# Shaping a minibinder against heme oxygenase

The binder covers a largely helical surface of a heme oxygenase from Pseudomonadota, where aromatic and aliphatic side chains and several glycines lie among charged residues.

Target sequence: MENLKAATWPIHLRLEKRLAVKRLFSDLAAYRDLIARLEAFHRVAEMEWAALLEQTLCDFPARRKAPLLANDLAVLGGAPLEGVAVPVVTDRASALGGFYVLEGQTQGGRHLLPIVEARLGLSASRGASFFASYGPDVDARWRMFAAVIETHCAASKAKRRAIATAESVFLAMEAWLCGGR

Starting binder, 68 residues: SIEELEKLDESIDEIASSDDEDSADRRILFLWFAFFFLSSSSSSDDEESRELKKKLKKKAIKLLEKSI

All structures and binding outcomes here come from computer prediction, not measurement. Each design is compared with the template, the best binder so far, and substitutions always refer to the binder.

## Design 1: A24G/I28V/A34I/L64A

Ile28 nestles among target Phe25, Leu112, Ile115 and Arg119, Leu64 meets target His111 and Ile115, and both alanines only graze the target. Is this design a gain or a loss for binding?

Result: A large predicted loss, with no reliable placement. Trimming Ile28 and Leu64 may leave target Ile115 poorly covered.

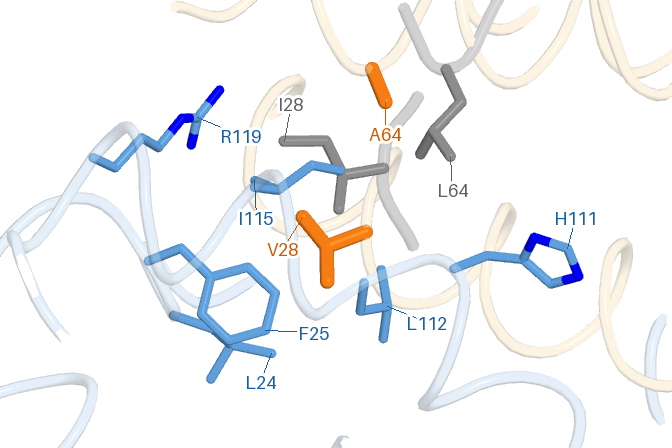
I28V/L64A near target Leu112 and Ile115, with old side chains gray, new ones orange and target residues blue. These views use one predicted model apiece and draw its polar contacts as dashes; the description keeps to bonds found in a majority of the models.

## Design 2: I28L/F30Y

Ile28 covers the target's Phe25 patch, and Phe30 leans on target Glu16. Does affinity go up or down?

Result: Sharply down, as modelled, and the binder's position is uncertain. Leucine branches differently from isoleucine and may fit poorly, though tyrosine's hydroxyl could also matter.

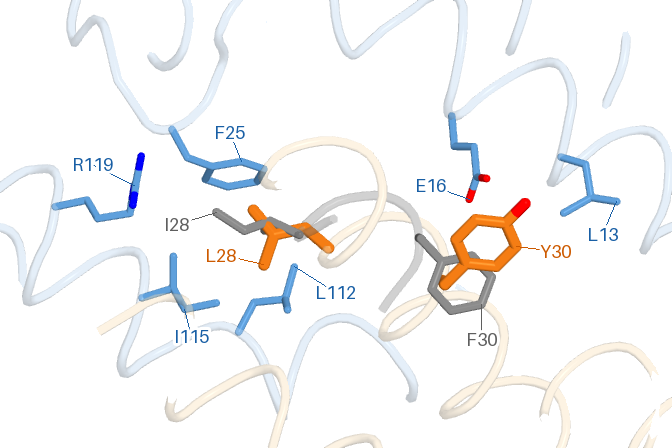
I28L/F30Y laid onto the template's pose, near target Glu16 and Phe25.

## Design 3: F30L/A34V/F36H/L64A

Phe36 lies against target His12, Tyr100 and Gly104, while Phe30, Ala34 and Leu64 touch target Glu16, Trp9 (lightly) and His111/Ile115, respectively. True or false: this design outperforms the template.

Result: False; it is predicted to underperform and docks ambiguously. Polar histidine may be a poor stand-in for phenylalanine.

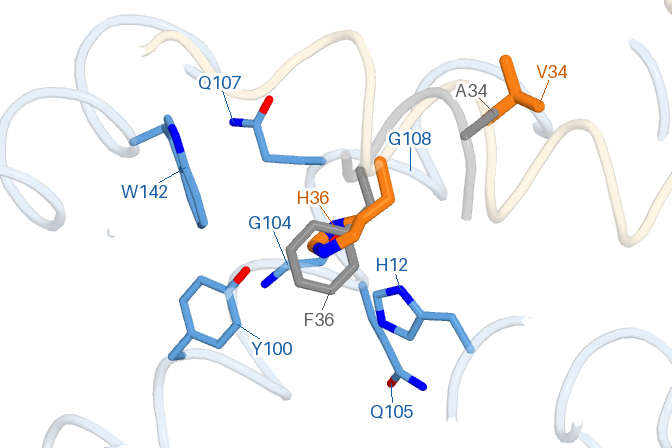
F36H/A34V near target His12, Tyr100 and Gly104.

## Design 4: L8F/F33Y

Leu8 touches target Trp9, and Phe33 rests on target His12, Leu15 and Glu16. Do these substitutions hurt or help?

Result: They hurt predicted binding badly, leaving no dependable pose. Either added bulk or a buried hydroxyl could be responsible.

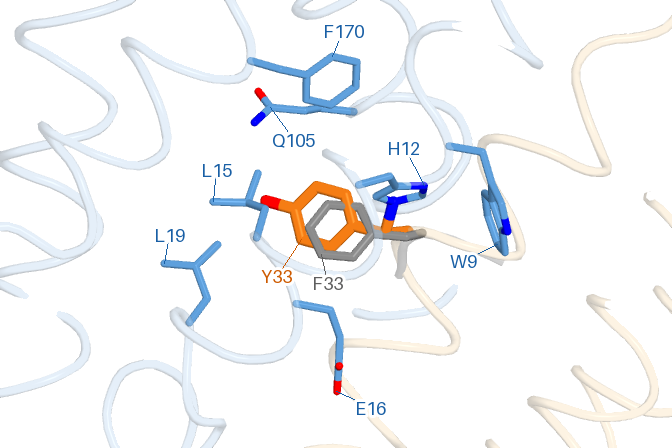
F33Y near target His12, Leu15 and Glu16.

## Design 5: E14S/S40N

Glu14 has no steady partner, and Ser40, in a loop, touches target Trp142. Would you expect a destabilised complex?

Result: Yes, it is predicted to be less stable, with no clear placement. The contacts do not explain why.

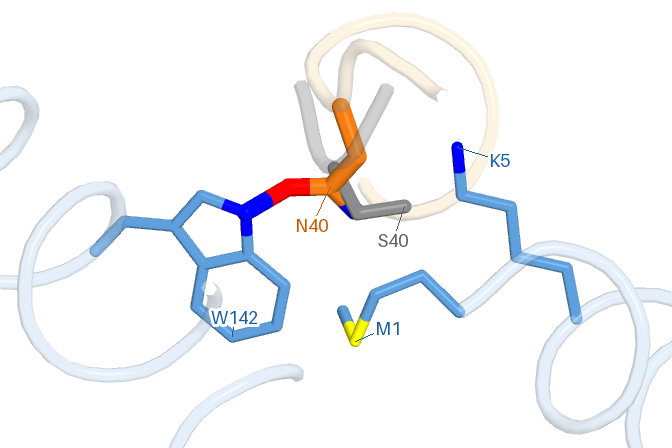
S40N near target Lys5 and Trp142.

## Design 6: R26K/F30L/F36L/S67A

Arg26, Phe30 and Phe36 meet target Ala20, Glu16 and His12/Tyr100/Gly104, respectively. Ser67 has a backbone hydrogen bond with target Arg119. Gain or loss?

Result: A heavy computed loss, without a trustworthy pose. Glycine leaves room for a flat ring, which Leu36 may fail to fill.

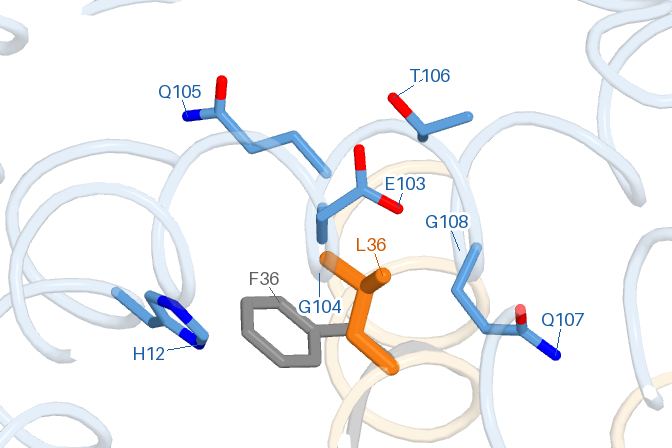
F36L laid onto the template's pose, near target His12 and Gly104.

## Design 7: A24D/S67L

Ala24 brushes target Arg119, which also hydrogen-bonds with Ser67 through the backbone. Is affinity pushed up or down?

Result: Up, in the prediction, and this becomes the template. Asp24 forms a salt bridge with target Arg119, while Leu67 keeps the backbone bond. The new charge pair is the likelier contributor.

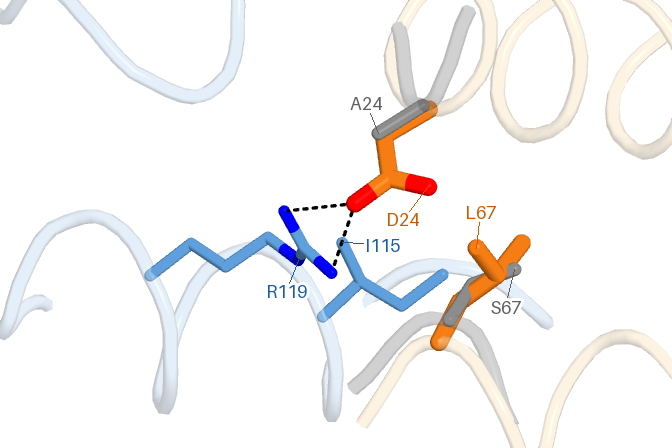
S67L/A24D beside target Ile115 and Arg119.

## Design 8: L8I/L29Y/F35Y/F37H

Leu29 sits among target Glu16, Leu19, Ala20 and Phe25. Leu8 and Phe37 share target Trp9, and Phe35 meets target His111. True or false: this design beats the template.

Result: False; it is predicted to fall far short and finds no settled position. Tyrosine may overfill the enclosed site at 29.

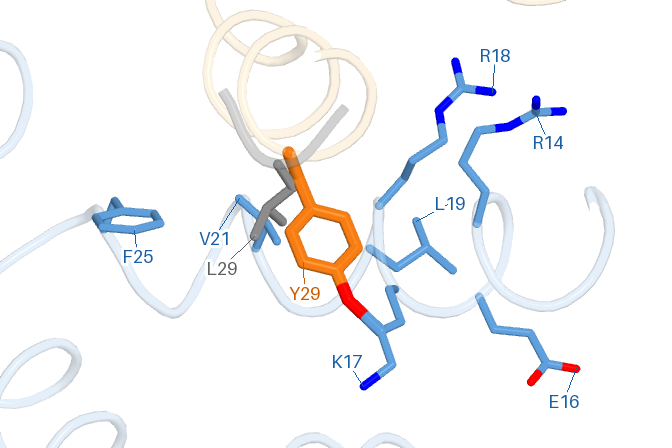
L29Y near target Glu16, Leu19 and Phe25.

## Design 9: F35L/S39E

Phe35 rests on target His111, and Ser39 is tucked against target Lys5, Gln107 and Trp142. Does this pair hurt or help?

Result: It greatly hurts modelled binding, and placement is unresolved. Glutamate may crowd the loop site, or the lost ring may matter.

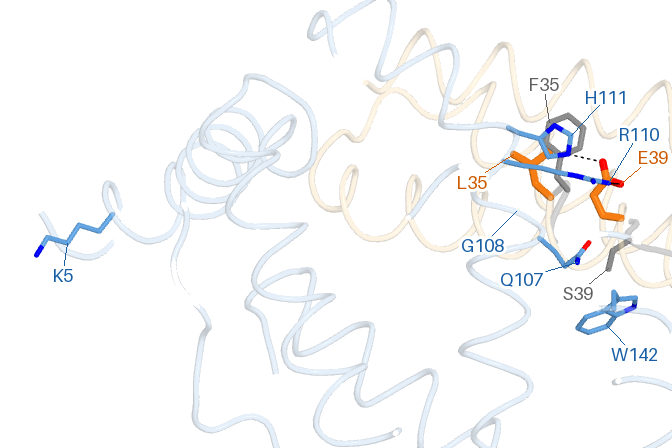
S39E/F35L near target Gln107, His111 and Trp142.

## Design 10: I28V/F33L

Ile28 covers target Phe25, Leu112, Ile115 and Arg119, while Phe33 meets target His12 and Glu16. Is the complex destabilised?

Result: Yes, severely, by prediction. The binder adopts a different pose, with Val28 lacking steady contact and Leu33 against target Gln105 and Leu112. The original side chains probably help hold their helix in register.

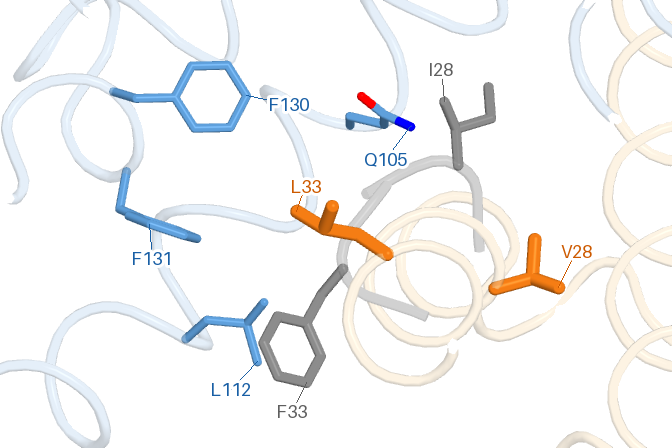
F33L/I28V with the old binder laid onto the new pose, near target Gln105 and Leu112.

## Design 11: F33L/F37W/K53Q/L64D

Phe33, Phe37 and Leu64 touch target His12/Glu16, Lys5/Trp9 and Ile115, respectively. Lys53 forms a salt bridge with target Glu2. Gain or loss?

Result: A large predicted loss, with uncertain docking. Removing a charge pair and putting aspartate beside a hydrophobic residue are both plausible costs.

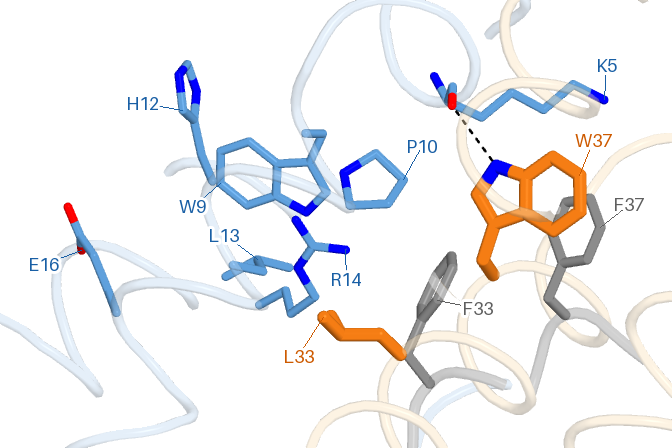
F37W/F33L near target Trp9 and His12.

## Design 12: F30L/F36G/F37Y/S40R

Phe30, Phe36 and Phe37 meet target Glu16, Tyr100/Gly104 and Lys5/Trp9, respectively. Ser40 has a backbone bond with target Trp142. Does affinity rise or fall?

Result: Predicted affinity falls steeply. Leu30 and Tyr37 keep their partners, but Gly36 hardly reaches the target. Arg40 moves in against target Tyr100 and Gly104, and Ser39 loses contacts. The arginine apparently cannot make up for the missing ring.

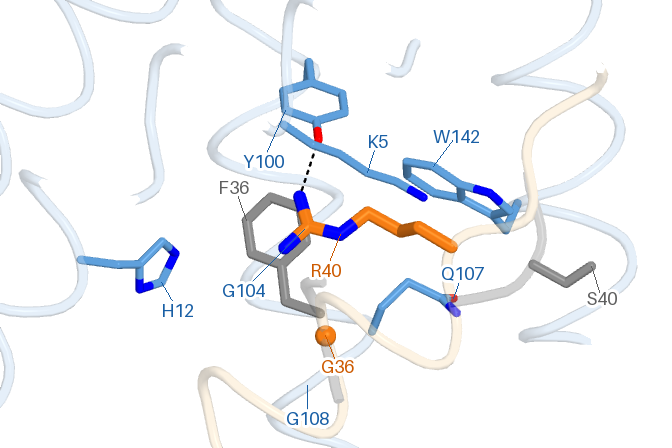
S40R/F36G near target Tyr100, Gly104 and Trp142.

## Design 13: L8M/I28L/K53E/L67A

Leu8 touches target Trp9, Ile28 covers the target's Phe25 patch, and Lys53 and Leu67 bond with target Glu2 and Arg119, respectively. True or false: this design outperforms the template.

Result: False; computed binding is weaker. Met8 and Ala67 preserve their contacts, but Leu28 loses target Leu112 and Arg119, and Glu53 gives up the salt bridge. Either loss could explain it.

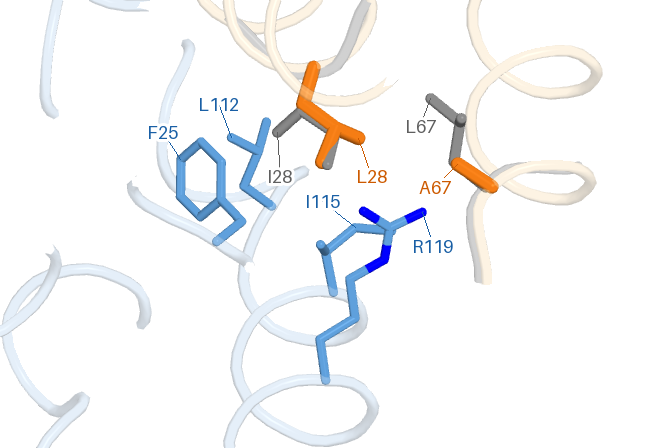
I28L/L67A near target Phe25, Leu112 and Arg119.

## Design 14: F37Y/I68Q

Phe37 lies against target Lys5 and Trp9, and the terminal Ile68 touches target Pro114. Do these substitutions hurt or help?

Result: They help predicted binding, giving a new template. Tyr37 retains the ring's contacts, Gln68 also reaches target Ile115, and Phe35 gains target Gly108. Closer packing may account for the gain.

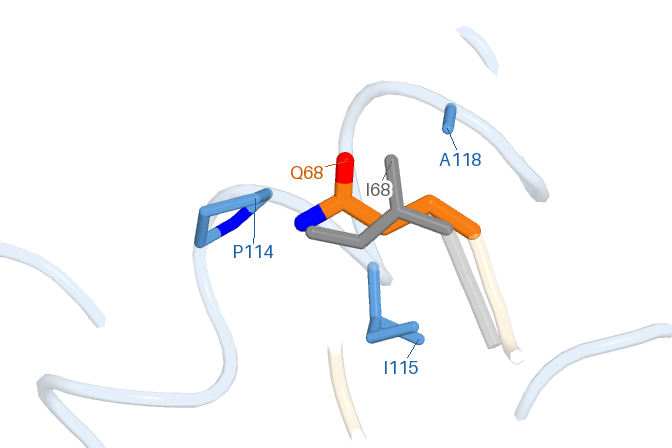
I68Q beside target Pro114 and Ile115.

## Design 15: I28L/F30Q/F35Y/L67F

Ile28, Phe30 and Phe35 touch the target's Phe25 patch, Glu16 and Gly108/His111, respectively. Leu67 has its backbone bond with target Arg119. Would you expect destabilisation?

Result: Yes, strong destabilisation is predicted, and no convincing pose emerges. Leucine at 28 is again a suspect, though not the only one.

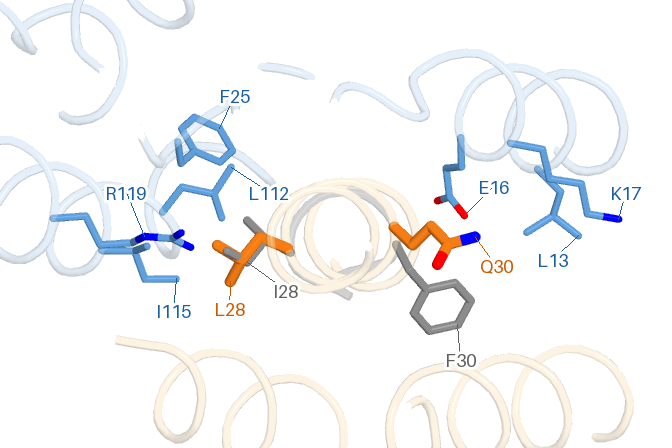
I28L/F30Q near target Glu16, Phe25 and Leu112.

## Design 16: E4Q/K7E/L29V/S39A

Glu4 lies near the like-charged target Glu2, and Lys7 has no steady partner. Leu29 sits by target Leu19 and Phe25, and Ser39 by target Gln107 and Trp142. Gain or loss?

Result: A predicted gain, and the new template. Gln4 hydrogen-bonds to the backbone of target Ala6, and Glu7 to target Trp9. Val29 and Ala39 keep their packing partners. Trading repulsion for hydrogen bonds plausibly helps.

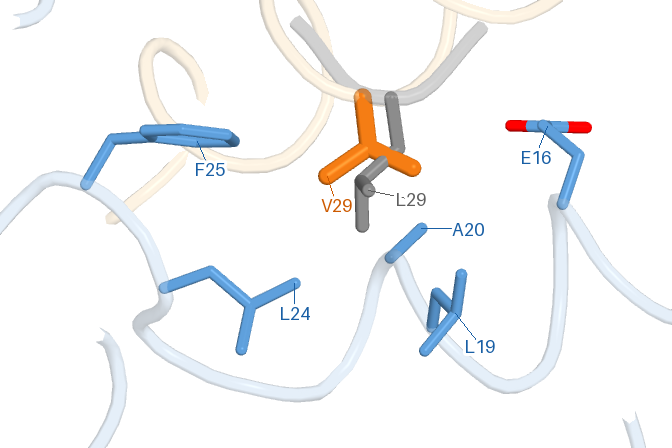
L29V among target Glu16, Leu19, Ala20 and Phe25.

## Design 17: R26I/F30L/S40T/L64Q

Arg26 touches target Ala20, Phe30 skims target Glu16, Ser40 has a backbone bond with target Trp142, and Leu64 meets target His111 and Ile115. Does affinity go up or down?

Result: Down, as computed. Ile26 and Leu30 keep their contacts, but Thr40 loses the backbone bond. Gln64 trades packing against target His111 for a hydrogen bond to its backbone, perhaps a poor exchange on a hydrophobic patch.

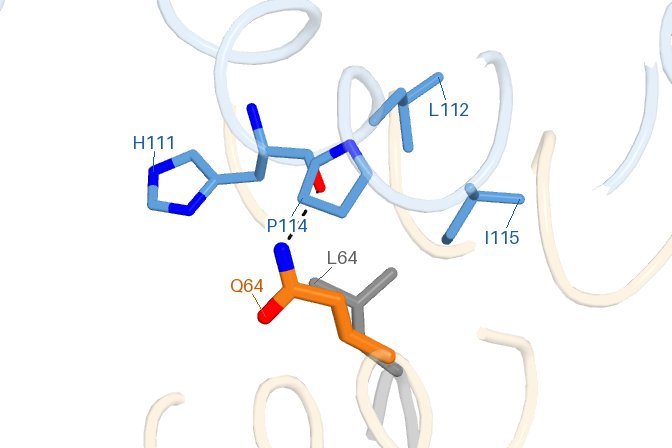
L64Q near target His111 and Ile115.

## Design 18: S11R/S40R/K57E/I61H

Ser11, Lys57 and Ile61 have no steady partners, while Ser40 has its backbone bond with target Trp142. True or false: this design outperforms the template.

Result: True, by prediction, so it is kept. Arg11 forms a salt bridge with target Glu16, the likeliest benefit despite nearby target Lys17. Arg40 retains the backbone bond, His61 grazes target His111, and Glu57 stays free.

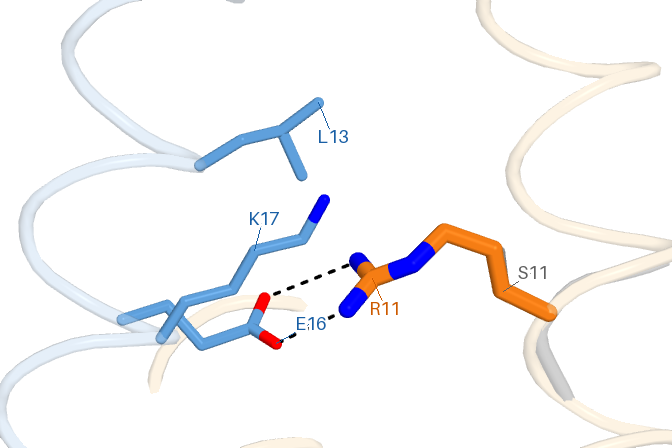
S11R near target Glu16 and Lys17.

## What this target wants from a binder

Design 18 is the best overall, carrying the substitutions of designs 7, 14, 16 and 18. It is predicted to bind far better than the starting binder, through a confidently modelled interface.

Final binder: SIEQLEELDERIDEIASSDDEDSDDRRIVFLWFAFFYLARSSSSDDEESRELKKKLEKKAHKLLEKLQ

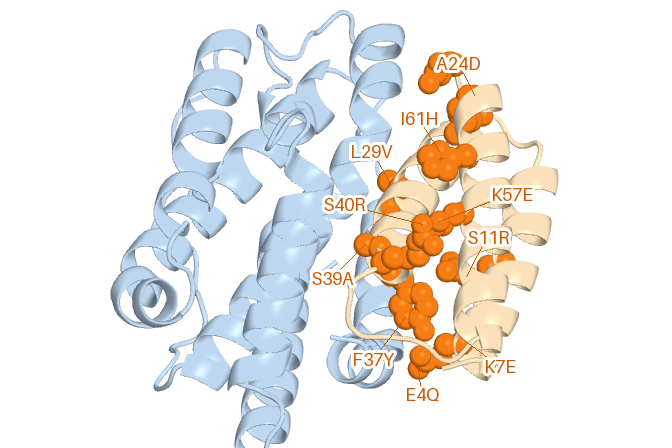
The final complex, target pale blue and binder pale orange, with side chains that differ from the start as orange spheres.

Substitutions always came in groups, so individual roles remain inferences. The predictions favor preserving the hydrophobic face of the binder's second helix. Trp32, never varied, lies against target Phe25, Gly108, Gly109, Leu112 and Phe131. Around it, they favor isoleucine at 28, a compact aliphatic residue at 29, phenylalanine at 30, 33, 35 and 36, and tyrosine or phenylalanine at 37. Beyond that helix, position 39 suits a small side chain and position 64 a leucine against target Ile115.

At the rim, the predictions favor complementary polar groups: binder Asp24, Arg11 and Lys53 opposite target Arg119, Glu16 and Glu2, respectively, with binder Gln4 and Glu7 supplying hydrogen bonds. They argue against shrinking or reshaping the central side chains, adding hydroxyls to the rings at 30, 33 or 35, and crowding positions 29 and 39.